The target is a VRR-NUC domain-containing protein from Candidatus Competibacteraceae: MPRAFRLVPDNPKEVDRQAEIIRYLIAEPKVKFIIRVNGGGRFIKGAFVWFYKLFVKGYEPQHGKGVSDLIGLLRDGRFFAIEVKRPDSETKQDRAALQAAFLKIVQESGGVSGIAETWRDAKKIITGEQA

The starting binder is an antibody Fv: VH: QVQLQQSDAELVKPGASVKISCKASGYNFTYFDTHWAKQKPEQGLEWIGYIFPYNGEQKYNEKFKGKATLTADKSSSTAYMQLNSLTSEDSAVYFCKRDSMSHWGQGTTLTVSS VL: DIQMTQSPASLSVSVGETVTITCRASENIFFVLAWYQQKQGKSPQLLVYAADLREDGVPSRFSGSGSGTQYSLKINSLQSEDFGSYYCQHHYQGTYTFGGGTRLEIK

The two are predicted to dock like this:
Amino acid sequence: MPRAFRLVPDNPKEVDRQAEIIRYLIAEPKVKFIIRVNGGGRFIKGAFVWFYKLFVKGYEPQHGKGVSDLIGLLRDGRFFAIEVKRPDSETKQDRAALQAAFLKIVQESGGVSGIAETWRDAKKIITGEQA
Amino acid sequence: QVQLQQSDAELVKPGASVKISCKASGYNFTYFDTHWAKQKPEQGLEWIGYIFPYNGEQKYNEKFKGKATLTADKSSSTAYMQLNSLTSEDSAVYFCKRDSMSHWGQGTTLTVSS
Amino acid sequence: DIQMTQSPASLSVSVGETVTITCRASENIFFVLAWYQQKQGKSPQLLVYAADLREDGVPSRFSGSGSGTQYSLKINSLQSEDFGSYYCQHHYQGTYTFGGGTRLEIK
């Protein structure tokens, strides 16, 4: 039986923004490598374990949060960080502040950082092209 | 505005050398590859190679090793391609382009004629 | 080196028709492929990056698809300005190879 036209997705939220950005970054010649960062943690033998901790000199440690969704290195040696945003406002205010602080640290240290909803946003961040 | 301005058309004799220029503006030339491609009349595109001005990294299509030499001058934001030992087979339009896929020079026509 | 085989080499079609152009790579290129349009006497222009990411200003009638070794550019409902030549290019692992090109002509 043919799969009918009834099941056509019509909601933009179903587009995997992160996957699209990763495909751009893989193909972008300026990018040396990318790391996709998982937030949160899981239970191991009854104890909760965070996937990572973020330590910044002079600040409280952050557990499983604060690092951008996508980080890596450019061919010119600069660190990059890209925070991926979904079309709707799903990010809590305190998490948004932590994400902004991380991006700011990267930028002030001579790296490249920004927030991207689309692969075109990521391209502007990586290449420095105008909006 | 991102722009790549190439030098004017050249008419040269067999056995000579030529140097084609590609002046970049509207972006930081140092941090992008500059690629070169060849297109003979009514034929397809061939990739020649690139240069990365930041560190001088170069890569060539094997077909063009010994034929083409790529250089870059960061202070003038200009890439150069020198073609040596010219023959009629080198008659073509040559393009420069930035590595980001959307920004090409206007092309430089080279005619090698006795 | 990775070879790119582009087909068809030429195609004669009418305005309003749908066209599919294909590129086959000799090995997996992991979506690292672009599509270009070149009109007579002009420089190539980017249509699609990373196999299916449409460049800004490119009409939605252009769509890229594919994976692994097989990639396609589809042009729905051709317009008069779509005639010209089309090229794929991969740049997987820092090597760059164009397909042989497709000349799209008005019938």

Binder residues carry H: or L: for the heavy or light chain and are numbered sequentially along each chain; target residues have no prefix. The complexes are modeled, so every structure and binding outcome here is a prediction rather than a measurement.

The site combines helices and loops. The light chain meets the helical surface around Arg23, Tyr24, Ala27, Trp119, Arg120 and Lys123, while the heavy chain reaches loops bearing Pro29, Lys30, Arg75, Asp76 and Glu129. The starting design is the first baseline.

## Round 1

L:H91M decreases predicted affinity. In CDR-L3, L:His91 hydrogen-bonds to the Ala27 backbone, which a methionine side chain is poorly equipped to do. That loss may contribute, but the variant cannot be placed reliably, so the cause is uncertain.

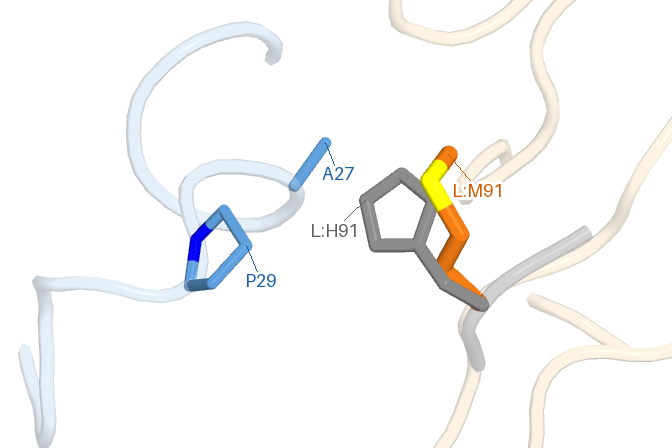
L:H91M near Ala27 and Pro29, with the old side chain gray, the new one orange and target residues blue. The close-ups each come from a single predicted structure, whose polar contacts are dashed; the text counts only contacts that most of the models share.

## Round 2

With H:F32I + H:Y50D, predicted affinity decreases sharply. H:Phe32 in CDR-H1 lies against Lys30 and Thr127, whereas H:Tyr50 in CDR-H2 only grazes Arg75. Removing these rings may cost packing or loop support, but the pose is uncertain and neither substitution can be blamed alone.

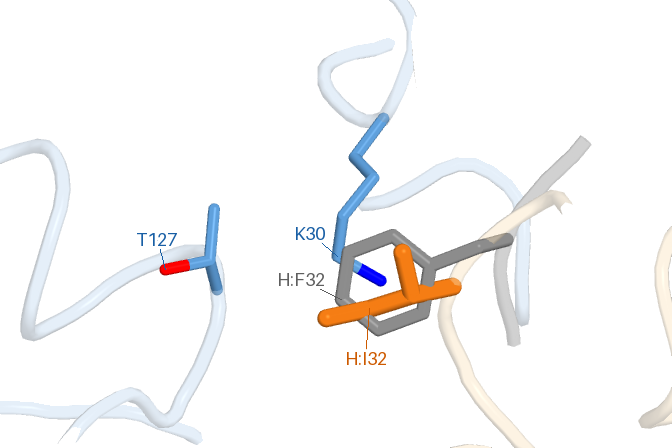
H:F32I with Lys30 and Thr127.

## Round 3

L:D56Y leaves predicted affinity about level. This CDR-L2 position trades a salt bridge with Arg120 for contact with Ala131. Either the new contact compensates or the bridge contributes little, and the baseline stays.

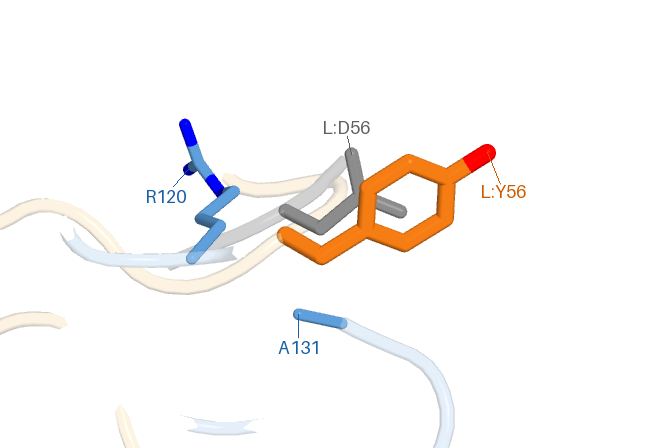
L:D56Y with Arg120 and Ala131.

## Round 4

Predicted affinity holds steady with H:Y54R. Like the CDR-H2 tyrosine, arginine rests against Asp76 and hydrogen-bonds to its backbone, while H:Tyr31 gains contact with Arg78. No salt bridge forms with Asp76, which may be why the added charge brings nothing.

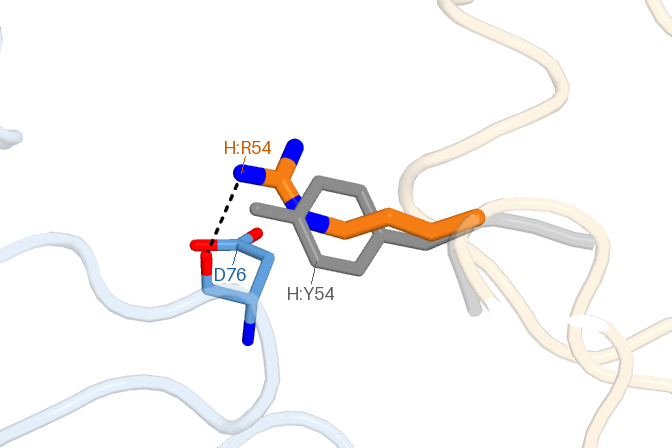
H:Y54R beside Asp76.

## Round 5

H:Y31W makes little difference to predicted affinity. This CDR-H1 residue keeps its backbone hydrogen bond to Lys30 and its contact with Asp76, and the larger ring reaches Arg78. Extra aromatic surface alone seems insufficient on this charged patch.

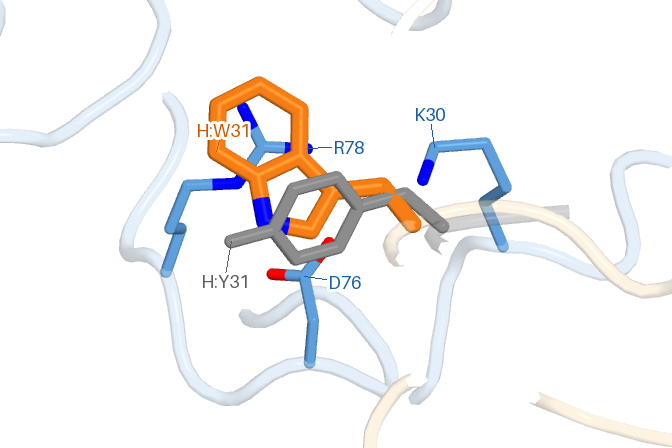
H:Y31W with Lys30, Asp76 and Arg78.

## Round 6

After L:Y49H, predicted affinity is essentially unchanged. The framework tyrosine contacts Tyr24 and Ala27 and hydrogen-bonds to the backbone of Ala27 and Glu28. Histidine gives up those bonds and sits against Tyr24 and Trp119, suggesting that aromatic packing can serve instead.

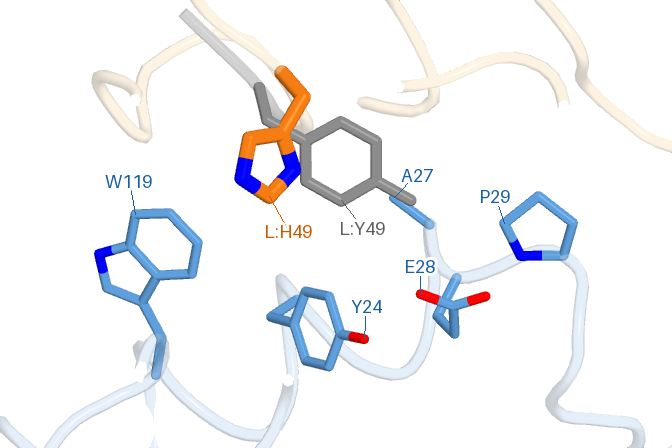
L:Y49H among Tyr24, Ala27, Glu28, Pro29 and Trp119.

## Round 7

H:Y54S + L:Y49W + L:H91R + L:Y96Q produces no clear change in predicted affinity. H:Ser54 only brushes Asp76, and L:Gln96 in CDR-L3 loses a marginal contact with Pro29. L:Trp49 and L:Arg91 forgo the hydrogen bonds to the target backbone, but tryptophan spreads across Tyr24, Ala27, Pro29 and Trp119, and arginine meets Pro29. H:Tyr31 also reaches Arg78, and H:Phe52 reaches Asp76.

Gains may offset losses. The L:His91 hydrogen bond is evidently dispensable in this combination, so it may not fully explain round 1.

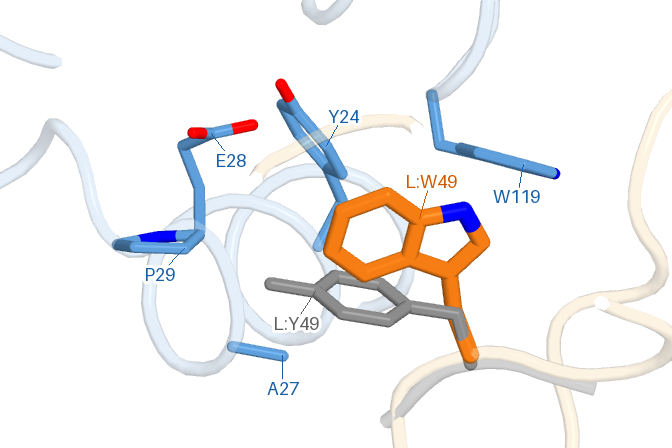
L:Y49W among Tyr24, Ala27, Glu28, Pro29 and Trp119.

## Round 8

H:Y31R increases predicted affinity and becomes the baseline. Arginine keeps the backbone bond to Lys30, lies against Asp76 and Arg78, and adds a salt bridge to Asp76. Tryptophan reached the same residues without benefit, so charge pairing is the likely gain, apparently outweighing repulsion from Arg78.

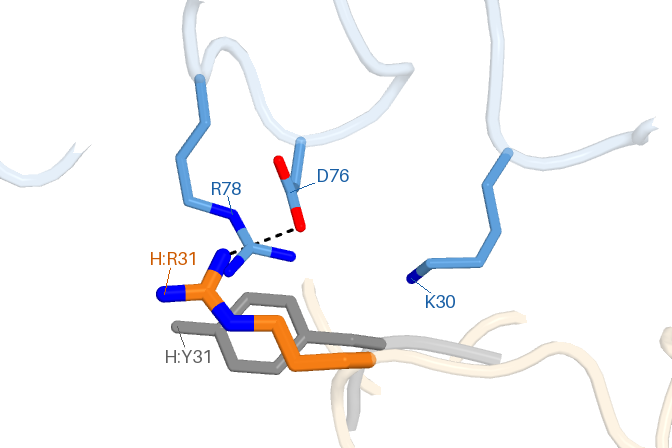
H:Y31R with Lys30, Asp76 and Arg78.

## Round 9

Predicted affinity decreases with H:D33W. The CDR-H1 aspartate forms a salt bridge with Arg75; tryptophan merely leans on Arg75 and Lys30. Although L:His91 gains contact with Pro29, H:Phe52 leaves Arg75 and H:Tyr54 loses its bond to the Asp76 backbone. The bulky ring probably both removes a useful charge and disturbs its neighbors.

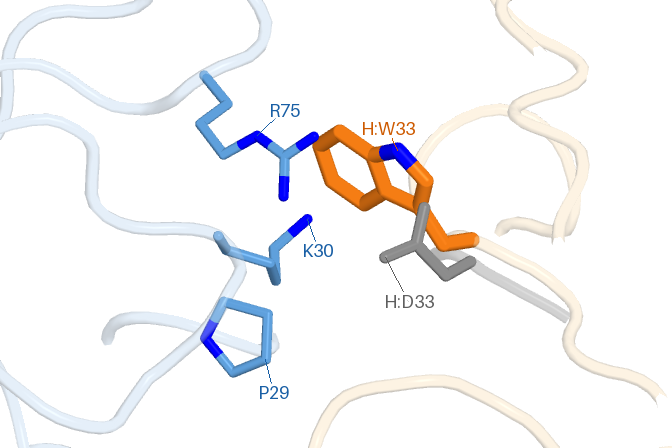
H:D33W with Pro29, Lys30 and Arg75.

## Round 10

H:D99I + L:L53G brings a large decrease in predicted affinity. H:Asp99 in CDR-H3 touches Pro29 but sits near the like-charged Glu28. L:Leu53 in CDR-L2 nestles against Glu20, Tyr24 and Trp119, and glycine would strip away that packing and loosen the loop. This is plausible, but there is no dependable model of the complex, and the isoleucine may share responsibility.

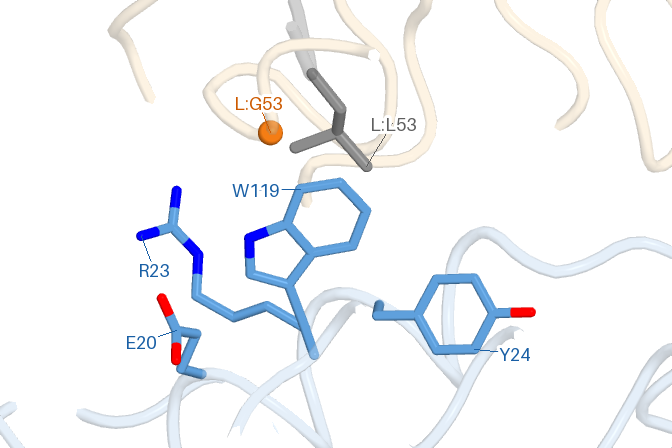
L:L53G with Glu20, Arg23, Tyr24 and Trp119.

## Round 11

For H:R31F + L:V32Y + L:Y49P + L:D56E, predicted affinity decreases. H:Phe31 gives up the Asp76 salt bridge, and L:Glu56 touches Arg120 without bridging to it. L:Pro49 contacts only Trp119, and both it and L:His91 now lack hydrogen bonds to Ala27.

In CDR-L1, L:Tyr32 keeps the valine's contact with Ala27 and adds packing and a hydrogen bond to the Ile26 backbone, yet the set still falls short. Undoing the round 8 salt bridge probably contributes.

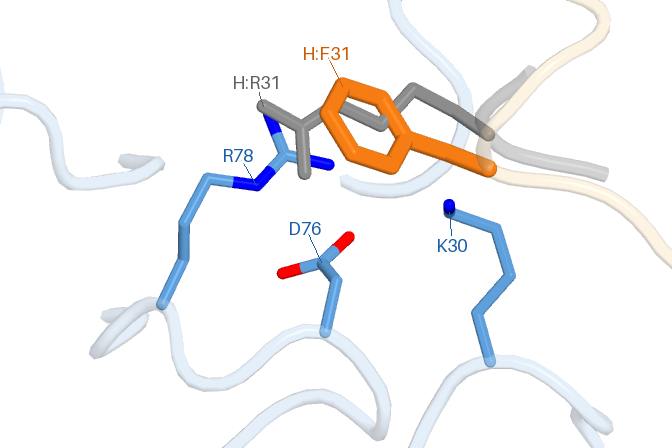
H:R31F with Lys30, Asp76 and Arg78.

## Round 12

H:Y54F + L:D52E increases predicted affinity, and both are carried forward. H:Phe54 stays against Asp76 without the hydroxyl's hydrogen bond. In CDR-L2, the longer L:Glu52 preserves the salt bridge to Arg23 and also lies along that residue. L:Phe31 now meets Arg23 and Ile26, and the L:Ala50 backbone hydrogen-bonds to Arg23, though L:Asp56 loses its bridge to Arg120. A closer fit around Arg23 is the likely explanation, but neither substitution is tested alone.

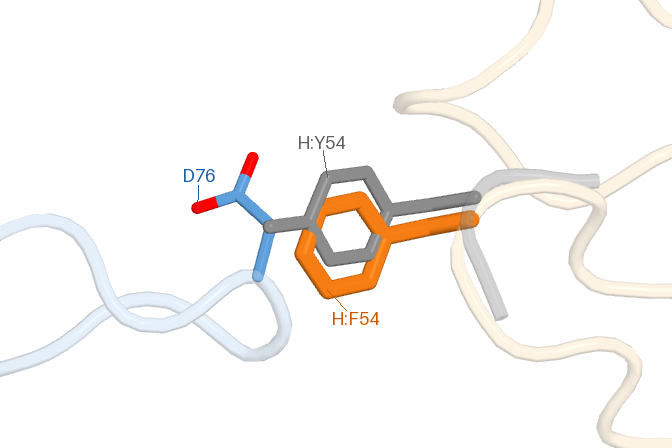
H:Y54F beside Asp76.

## Round 13

With H:D33E + H:R98N + L:F31Y + L:E52Y, predicted affinity decreases. H:Glu33 retains the bridge to Arg75, but H:Asn98 in CDR-H3 reduces a salt bridge with Glu129 to a hydrogen bond. L:Tyr52 touches Arg23 without pairing its charge, and L:Tyr31 loses Ile26. The backbone bonds from H:Arg31 and L:Ala50 disappear, as does the contact between H:Met101 and Tyr24.

New interactions, including H:Asp99 with Lys30 and both H:Phe32 and H:Ser100 with Glu129, apparently fail to compensate. No single substitution can be singled out.

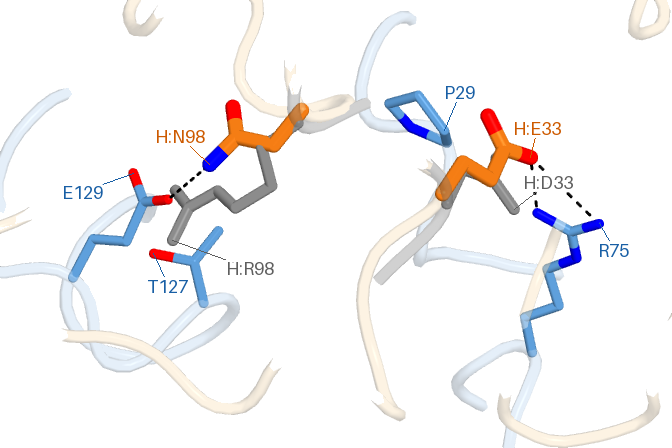
H:D33E + H:R98N with Pro29, Arg75, Thr127 and Glu129.

## Round 14

Predicted affinity increases with H:D99S + H:M101G + L:V32I + L:R54L, giving a new baseline. H:Ser99 makes no stable target contact but removes the negative charge near Glu28, which now hydrogen-bonds to H:Ser100. H:Gly101 gives up methionine's packing against Tyr24 and Lys123, and L:Ile32 trades Ala27 for a glancing contact with Ile26. L:Leu54 keeps the backbone bond to Arg120, and H:Phe52 gains contact with Asp76.

Relief of repulsion is a reasonable guess, as is removing a positive charge near Arg120, but these contacts cannot apportion the gain.

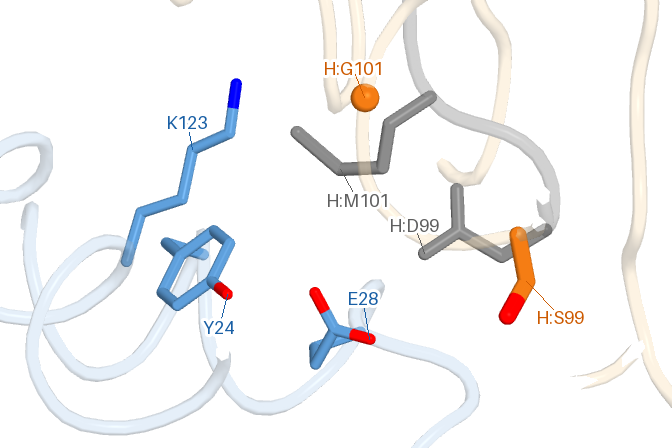
H:M101G + H:D99S with Tyr24, Glu28 and Lys123.

## Round 15

L:Y49W leaves predicted affinity much the same and is not kept. Tryptophan extends the packing from Tyr24 and Ala27 to Pro29 and Trp119, and L:His91 settles against Ala27, but the tyrosine's hydrogen bond is lost. The exchange appears roughly even.

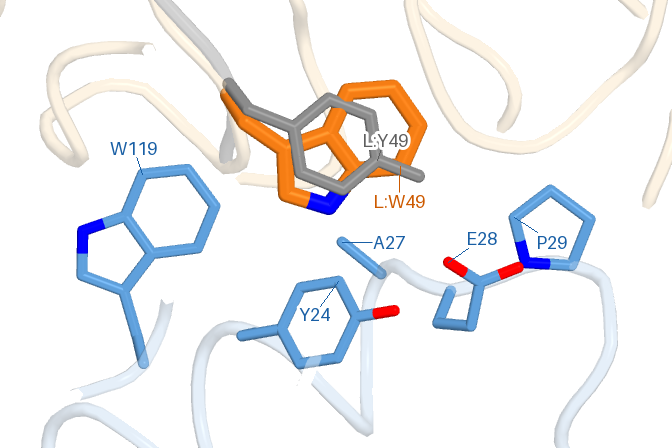
L:Y49W among Tyr24, Ala27, Glu28, Pro29 and Trp119.

## The final design and what the target wants

The best design comes from round 14 and carries H:Y31R + H:Y54F + H:D99S + H:M101G + L:V32I + L:D52E + L:R54L. Its predicted affinity is far above that of the start, although confidence in the modeled interface is only moderate.

Its sequence is: VH: QVQLQQSDAELVKPGASVKISCKASGYNFTRFDTHWAKQKPEQGLEWIGYIFPFNGEQKYNEKFKGKATLTADKSSSTAYMQLNSLTSEDSAVYFCKRSSGSHWGQGTTLTVSS VL: DIQMTQSPASLSVSVGETVTITCRASENIFFILAWYQQKQGKSPQLLVYAAELLEDGVPSRFSGSGSGTQYSLKINSLQSEDFGSYYCQHHYQGTYTFGGGTRLEIK

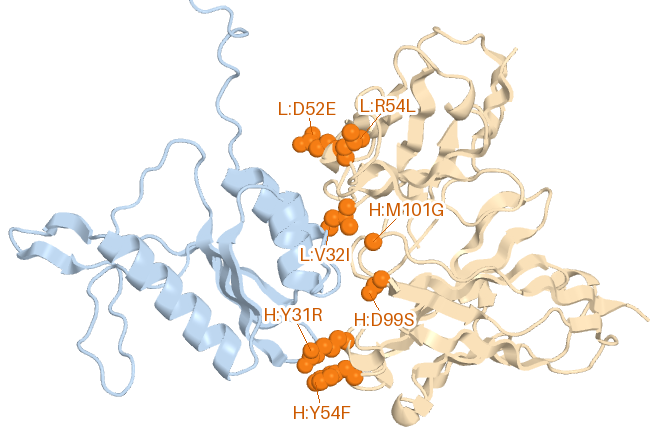
The whole final complex, with the target pale blue, the binder pale orange and side chains that differ from the start as orange spheres.

The predictions favor well-placed complementary charges, most clearly arginine at H:31 against Asp76 and an acid at H:33 against Arg75. The best design also pairs L:Glu52 with Arg23 and H:Arg98 with Glu129, and has a small neutral residue at H:99 near Glu28, though the evidence for these comes from combined substitutions. The bridges from H:Glu57 to Arg75 and L:Glu55 to Lys123 are retained but untested.

Around these charges, the models favor keeping H:Phe32 against Lys30 and Thr127, L:Leu53 against Tyr24 and Trp119, an aromatic ring at L:49, and histidine over methionine at L:91. H:54 and L:56 look more tolerant. The predictions argue against trading the central salt bridges for aromatic bulk or stripping back the packing side chains, and larger rings that merely touch more surface bring no predicted gain.